Target, an ArsR family transcriptional regulator: METEKGPGRESEKGPEQDLLADDDPRGEQLPQPDAADIELVKVLHALGDPVRLWLLKVYADGGQYSCKPGALGLDHLHKSTVSHHMRTLRESGVTSTRVVGRNRYVRLRREDLDARFPGLLDALIKSLPY

Starting nanobody binder (both chains numbered sequentially): QVQLQESGGGLVQAGGSLRLSCAASGSIPSPNVMGWYRQAPGKEREFVAGIAGGFLPNYADSVKGRFTISRDNDTVYLQMNSLKPEDTAVYYCAAKFPPPDREDEAIAYWGQGTQVTVSS

Modelled complex:
């Protein structure tokens, strides 16, 4: 019987993960649109993809997630493909990405999107199975 | 405690078909990815197919076009057509869910495995 967890766990011990609040001075936020500039058409385009809808489902609980494919259940996708999806979500304003050392952490911009498009995220998330 | 139970393995001649099933005995945290991995003797375990949520199937290049993954609630199926001797392996069902906060890997539940043997 196999009891192993998957490989590829990468831990940079220390304060980076513990200090990933939005105002954490040790993490750099990657470029993203200001909340007032988020456009509905770009959000809908960014979410018109099965991988990015899966990522929306993952991020829906409000947590911060590693960009690594293994942490996202996307073990089979090439790293550059995952990076493309992350950039598309970030540039549309759906997510924010914070870089701490060699690690990148992503979270949903729930508050900004709810303010701009009331009810949109909830309807999308509830429409996804499992 | 979640347990995964595979069924549908067996012996089949090359070119034949098998359908694997995997059922969970408890609730798997949502959202999750269910899928199949395989391990031939003397080789590393490799990804075969997965389905994220119920809407995002993905396949290893070696099985694309021959295998189809599907899911109904916490039961996942793998339809294996045009089987080749190279597909001979123990097939493991897996269910993974992405944990938030600082984790670099999904938490995984694994089945016991079911043998698939494809004869020439």
């Amino acid at each position: 019987m196999e009891t192993e967890k998957g490989p590829g766990r990468e831990s940079e011990k220390g304060p980076e993960q513990d200090l990933l609040a939005d105002d954490d001075p040790r993490g750099e936020q990657l470029p993203q649109p200001d909340a007032a500039d988020i456009e509905l058409v770009k959000v809908l385009h960014a979410l018109g993809d099965p991988v990015r809808l899966w990522l929306l489902k993952v991020y829906a609980d409000g947590g911060q997630y590693s960009c690594k494919p293994g942490a996202l259940g996307l073990d089979h996708l090439h790293k550059s493909t995952v990076s493309h999806h992350m950039r598309t979500l970030r540039e549309s304003g759906v997510t924010s990405t914070r870089v701490v050392g060699r690690n990148r952490y992503v979270r949903l911009r729930r508050e900004d999107l709810d303010a701009r498009f009331p009810g949109l995220l909830d309807a999308l998330i509830k429409s996804l199975p499992y | 405690q979640v347990q995964l139970q595979e069924s549908g393995g067996g012996l089949v001649q090359a070119g034949g078909s098998l359908r694997l099933s995997c059922a969970a005995s408890g609730s798997i945290p949502s959202p999750n990815v269910m899928g199949w991995y395989r391990q031939a003797p003397g080789k590393e375990r490799e990804f075969v197919a997965g389905i994220a949520g119920g809407f995002l199937p993905n396949y290893a290049d070696s099985v694309k076009g021959r295998f189809t993954i599907s899911r109904d609630n916490d039961t996942v199926y793998l339809q294996m057509n045009s089987l080749k001797p190279e597909d001979t392996a123990v097939y493991y069902c897996a269910a993974k869910f992405p944990p938030p906060d600082r984790e670099d890997e999904a938490i995984a539940y694994w089945g016991q495995g079911t043998q698939v043997t494809v004869s020439s």

All structures and effects on binding were computational predictions, and none was confirmed by experiment.

## Round 1

Adding P98F+R102M to the starting binder was predicted to make binding far weaker, and no reliable pose emerged. In CDR3, P98 had nestled against target W54, V58, Y65 and L72, while R102 had formed a salt bridge with target D18. Phenylalanine may have crowded that hydrophobic site, and methionine lacked the charge for the bridge.

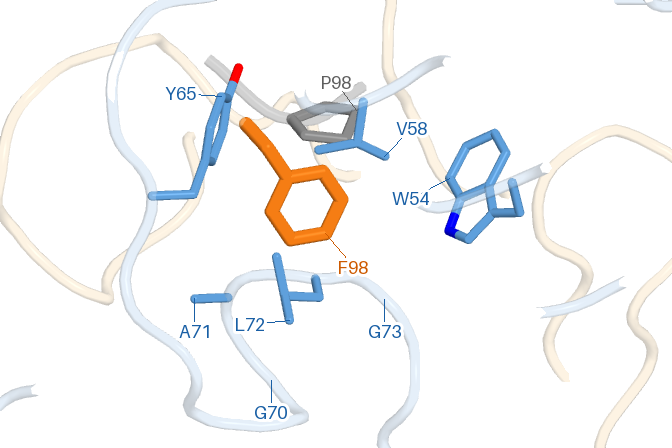
P98F near target W54, V58, Y65 and L72, with the old side chain gray, the new one orange and target residues blue. Only one of the repeated predictions is pictured each time, with dashes for its possible hydrogen bonds; the text counts only contacts that most of the models share.

## Round 2

As for P99V+E103D, the binder ended up binding better in the model and became the template. CDR3 position 99 only grazed target Y65 either way. E103 had skimmed target S66 and A71, whereas the shorter D103 hydrogen-bonded to target N103. The pose also shifted, giving binder D101 an additional hydrogen bond to target Q64, so the gain had no single clear source.

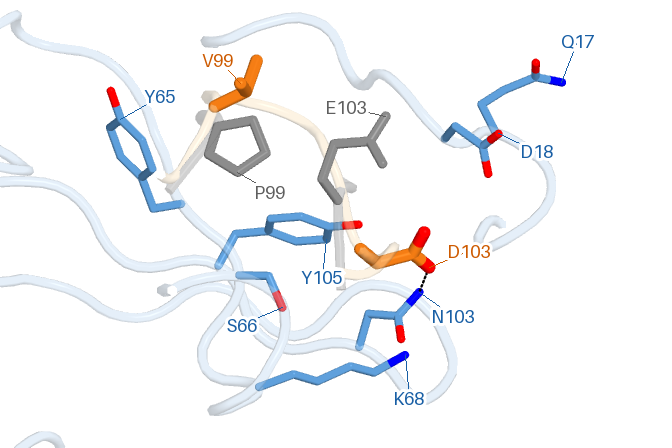
P99V+E103D near target Y65, S66 and N103.

## Round 3

As far as predicted binding went, K96R+P100L was strongly detrimental. K96 in CDR3 had rested on target G73 and paired with D75. Arginine kept the charge but hardly reached D75 in the shifted pose, suggesting that geometry also mattered. L100 still lay against target Y65, as proline had, though it may have altered the loop's shape.

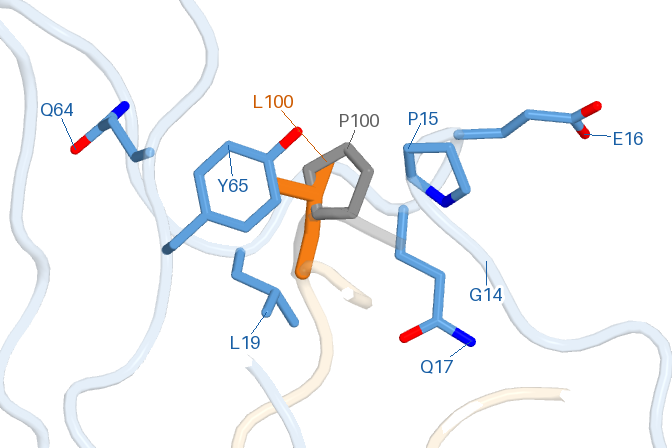
P100L near target Q64 and Y65.

## Round 4

Evaluation of V99G+D103G predicted binding about as strong as that of the template, which was retained. G99 stayed marginal to target Y65, and G103 lost the hydrogen bond to target N103. That bond was either dispensable or offset elsewhere, as binder F55 regained contact with target L53 and W54.

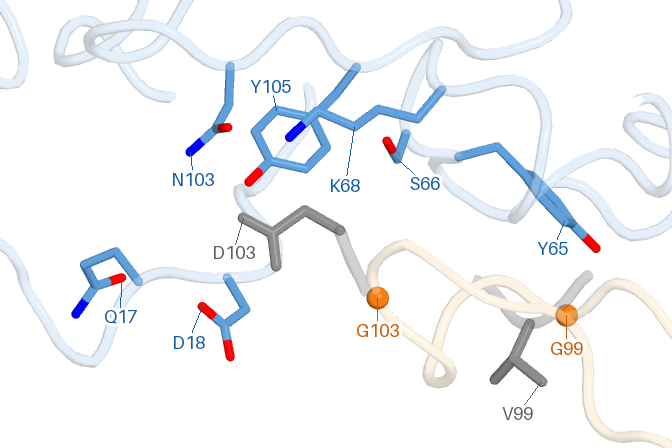
V99G+D103G near target Y65, S66 and N103.

## Round 5

The predicted effect of P29S+D101G was to reduce binding sharply, leaving no dependable pose. P29 in CDR1 had made no persistent target contact, while D101 had hydrogen-bonded to target Q64, including backbone to backbone. Either replacement could have loosened its loop, and their effects were not separable here.

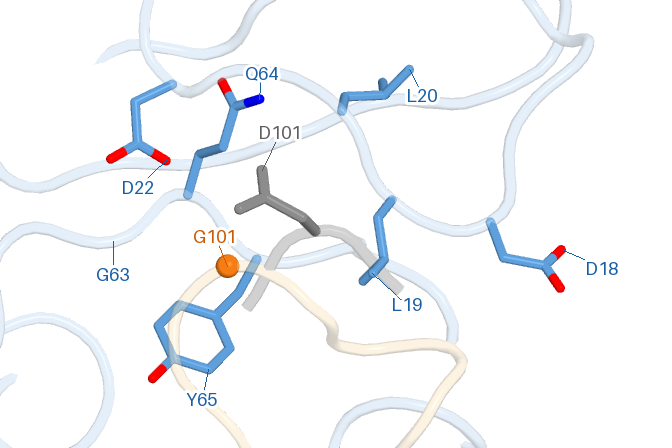
D101G near target G63, Q64 and Y65, overlaid on the template's pose.

## Round 6

Adding K96P+A106P was expected to weaken binding greatly, and the complex could not be modelled with confidence. K96 had supplied the salt bridge to target D75, and A106 in CDR3 had touched target A71 and formed a backbone hydrogen bond with G70. Proline lacks both a charge and an amide hydrogen, so both anchors were plausibly lost.

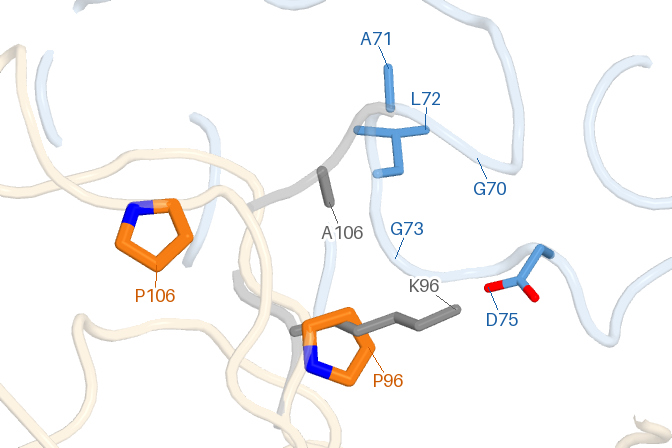
K96P+A106P near target G70, A71 and D75, overlaid on the template's pose.

## Round 7

With V99Y+D104G, predicted binding ended up worse. Y99 only brushed target Y65 and A71 despite its size, and position 104 remained at the fringe of A71. Binder D101 lost one hydrogen bond to target Q64, but the mutated residues' own contacts did not explain the decline.

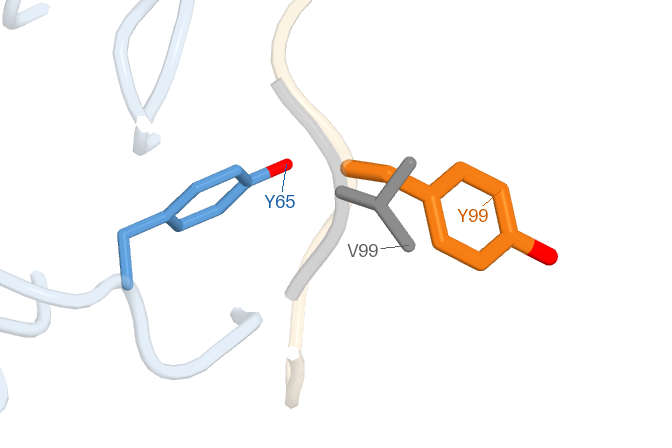
V99Y near target Y65.

## Round 8

For modelled binding, G53W+K96S was highly detrimental, and no credible pose was found. G53 in CDR2 had sat just beside target W54 and Y130, possibly with too little room for an indole ring. Serine at 96 was also too short and uncharged to replace lysine's salt bridge with target D75.

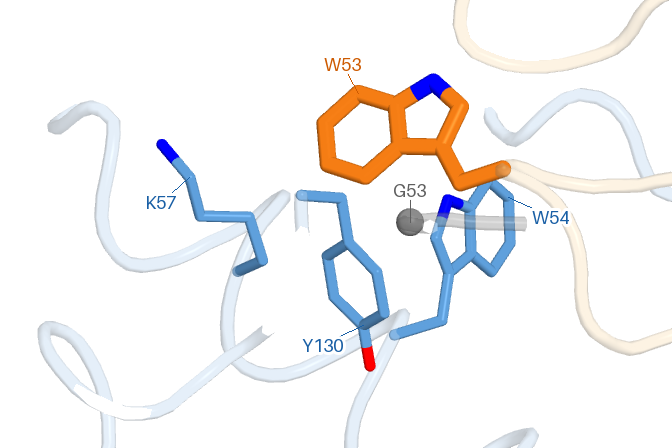
G53W near target W54, K57 and Y130.

## Round 9

When evaluated, K96F+R102F was predicted to bind far more weakly than the template. F96 gave up the target D75 salt bridge and scarcely met G73. F102 traded arginine's faint contacts with target S66, A71 and Y105 for an equally faint one with K13. The shifted pose paired binder D104 with target K68, evidently without making up the loss.

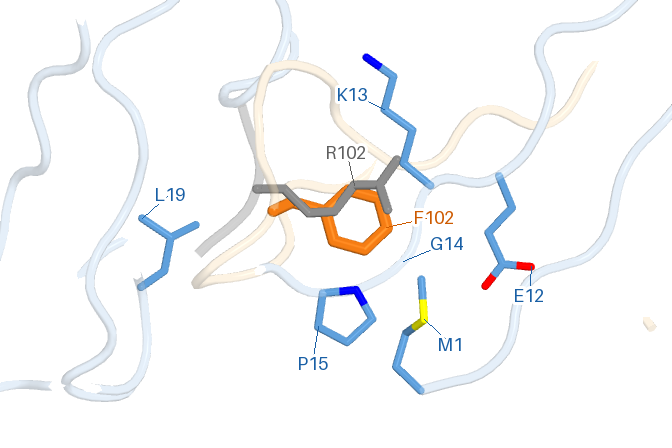
R102F near target E12, K13 and G14.

## Round 10

P100A+D103N did essentially nothing to predicted binding and was not carried forward. A100 kept proline's contact with target Y65 and added G63, suggesting that a small side chain sufficed. In a shifted pose, binder N103 retained the hydrogen bond to target N103 and added others to K68 and Y105, without net benefit.

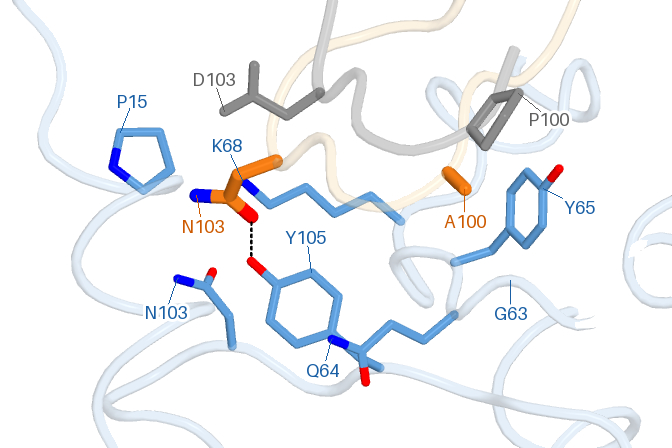
P100A+D103N near target G63, Y65, K68, N103 and Y105.

## Round 11

Adding P31I+N58L made no appreciable difference to computed binding, so the template stood. I31 in CDR1 covered target W54, K57 and V58 just as proline had. L58 in CDR2 kept asparagine's contact with target H76 and added L74. Both sites appeared to accept an aliphatic side chain.

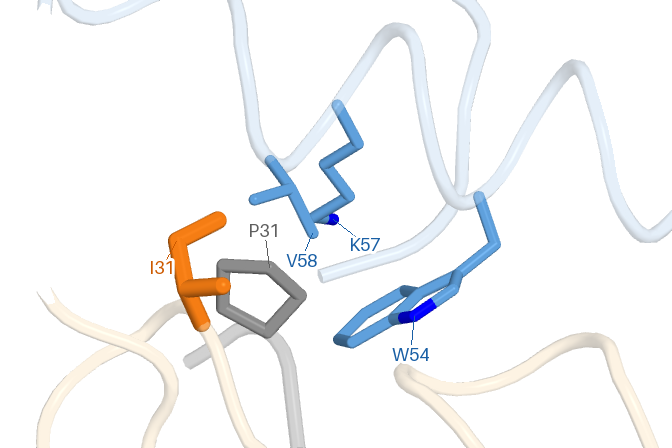
P31I near target W54, K57 and V58.

## Round 12

As for G53V+L56R, the binder ended up far worse in predicted binding. V53 pressed against target P129 and Y130, where glycine had only skirted W54 and Y130. L56 in CDR2 had covered target P50 and W54, but R56 held no lasting contact. A charged side chain probably suited this nonpolar patch poorly, although valine may also have displaced the loop.

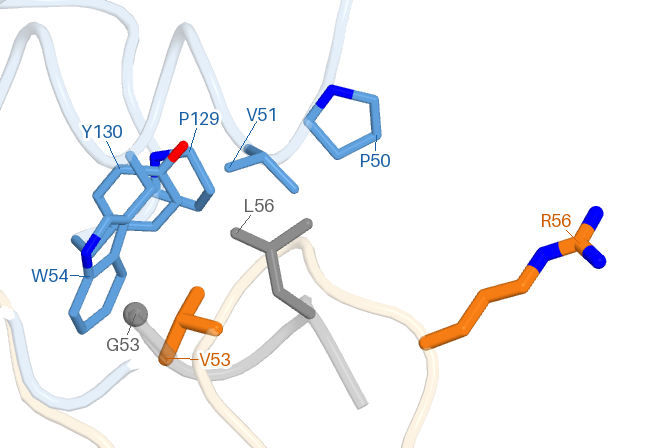
G53V+L56R near target P50, W54, P129 and Y130.

## Round 13

P100L+D104R was severely detrimental to predicted binding and yielded no trustworthy pose. P100 had lain against target Y65, and D104 had lightly touched A71. The charge reversal may have brought repulsion from target K68, which D104 had paired with in some models. P100L had also featured in round 3, making it another suspect.

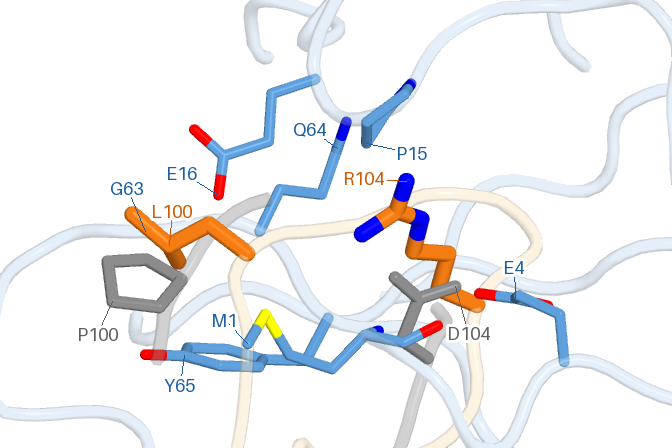
P100L+D104R with target G63, Q64 and Y65.

## Round 14

Evaluated next, F55Y+A106W bound more weakly than the template in the prediction. Y55 in CDR2 kept contact with target P129, lost Y130 and hydrogen-bonded to the W54 backbone. W106 spread over target W54, A71, L72 and G73, exchanging the G70 hydrogen bond for one to A71. The pose shifted and binder P98 lost target V58 and L72, suggesting that the new bulk displaced useful packing.

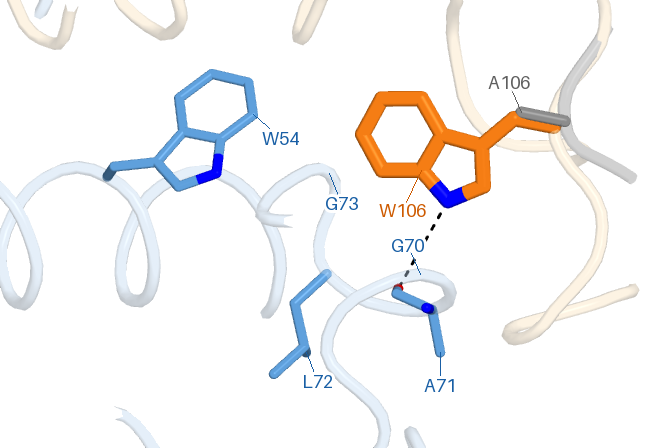
A106W near target W54, A71, L72 and G73.

## Round 15

What L56W+P98N did to predicted binding was to lower it greatly. W56 lost leucine's hold on target P50 and W54, and polar N98 kept only Y65, abandoning W54, V58 and L72. Two hydrophobic contacts around target W54 thus disappeared together as the pose moved, a likely cause of the drop.

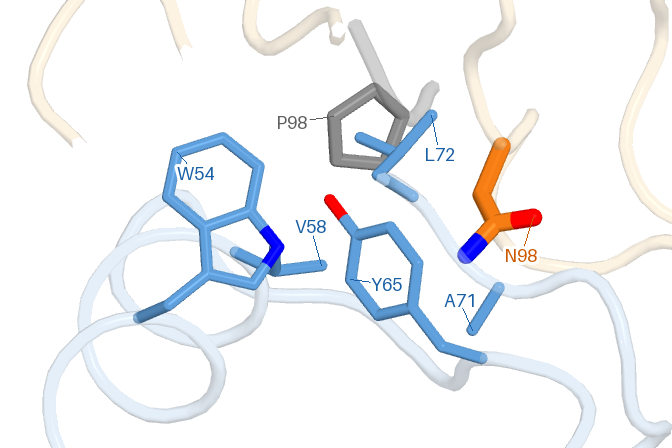
P98N near target W54, V58, Y65 and L72.

## Round 16

Adding P57I+D101G was predicted to tighten binding, and this variant became the template. CDR2 position 57 had no stable target contact before or after. G101 kept the backbone hydrogen bond with target Q64 while shedding the other, and binder V33 and F55 regained target G73 and L53, respectively. Any benefit may have been indirect. The tolerance of D101G here pointed toward P29S as the liability in round 5.

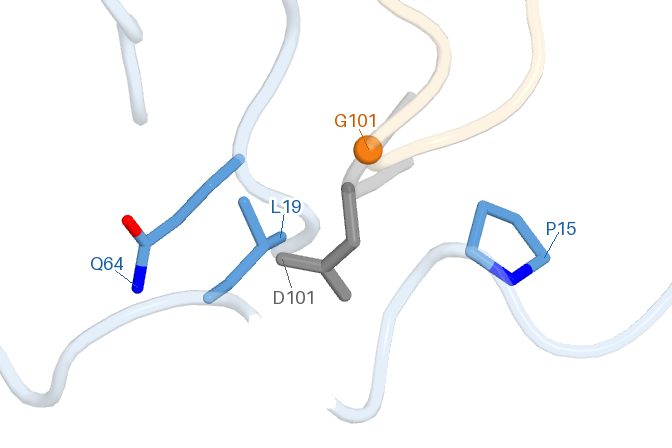
D101G near target P15, L19 and Q64.

## Round 17

With N58T+R102G, the binder ended up with better predicted binding, and both mutations were kept. T58 still lay against target H76 but lost asparagine's hydrogen bond to it. G102, like arginine, made only glancing contacts. In the shifted pose, binder D104 hydrogen-bonded to target S66 and packed against K68, so glycine may have let CDR3 settle more closely, though neither mutation was tested alone.

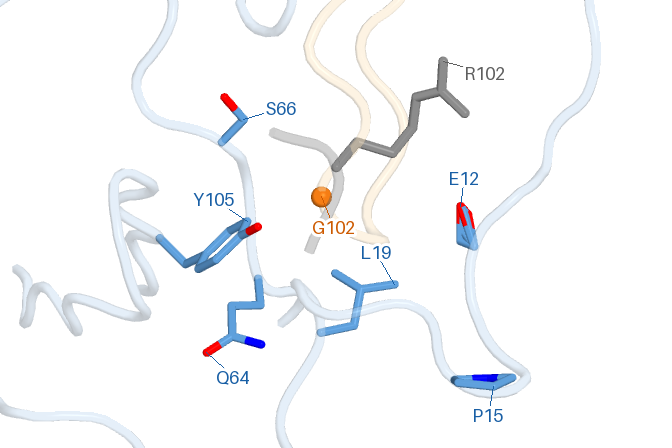
R102G near target Q64, S66 and Y105.

## Final design and the target's preferences

The best design carried P57I+N58T+P99V+D101G+R102G+E103D and was predicted to bind far better than the starting binder, with a confidently modelled interface.

Final sequence: QVQLQESGGGLVQAGGSLRLSCAASGSIPSPNVMGWYRQAPGKEREFVAGIAGGFLITYADSVKGRFTISRDNDTVYLQMNSLKPEDTAVYYCAAKFPVPGGDDEAIAYWGQGTQVTVSS

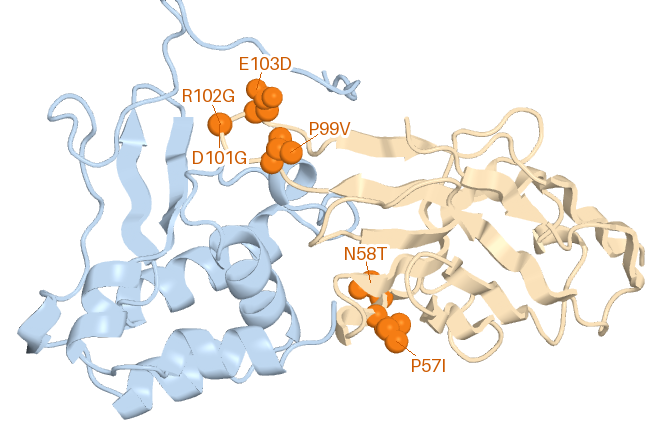
The final complex, with the target pale blue, the binder pale orange and side chains differing from the start as orange spheres.

The predictions favored nonpolar coverage of target W54 and its surroundings by binder P31, V33, A52, F55, L56 and P98, with F55 also reaching target L128 and P129. Position 31 accepted isoleucine, but variants with arginine or tryptophan at 56, or phenylalanine or asparagine at 98, fared much worse. Binder F47 and T58 covered target H76.

The favored polar anchors were binder K96 opposite target D75, binder D104 beside target S66 and K68, and backbone hydrogen bonds from binder G101, D104 and A106 to target Q64, A71 and G70, respectively. Every variant replacing K96, even with arginine, was predicted to bind far worse.

Improvements came from peripheral positions, with small residues favored at 101 and 102, and extra contacts alone did not ensure a gain. The predictions argued against enlarging G53 or A106, placing leucine at 100, and replacing P29 or D104. Because all mutations were made in pairs, these position-level preferences remained inferences.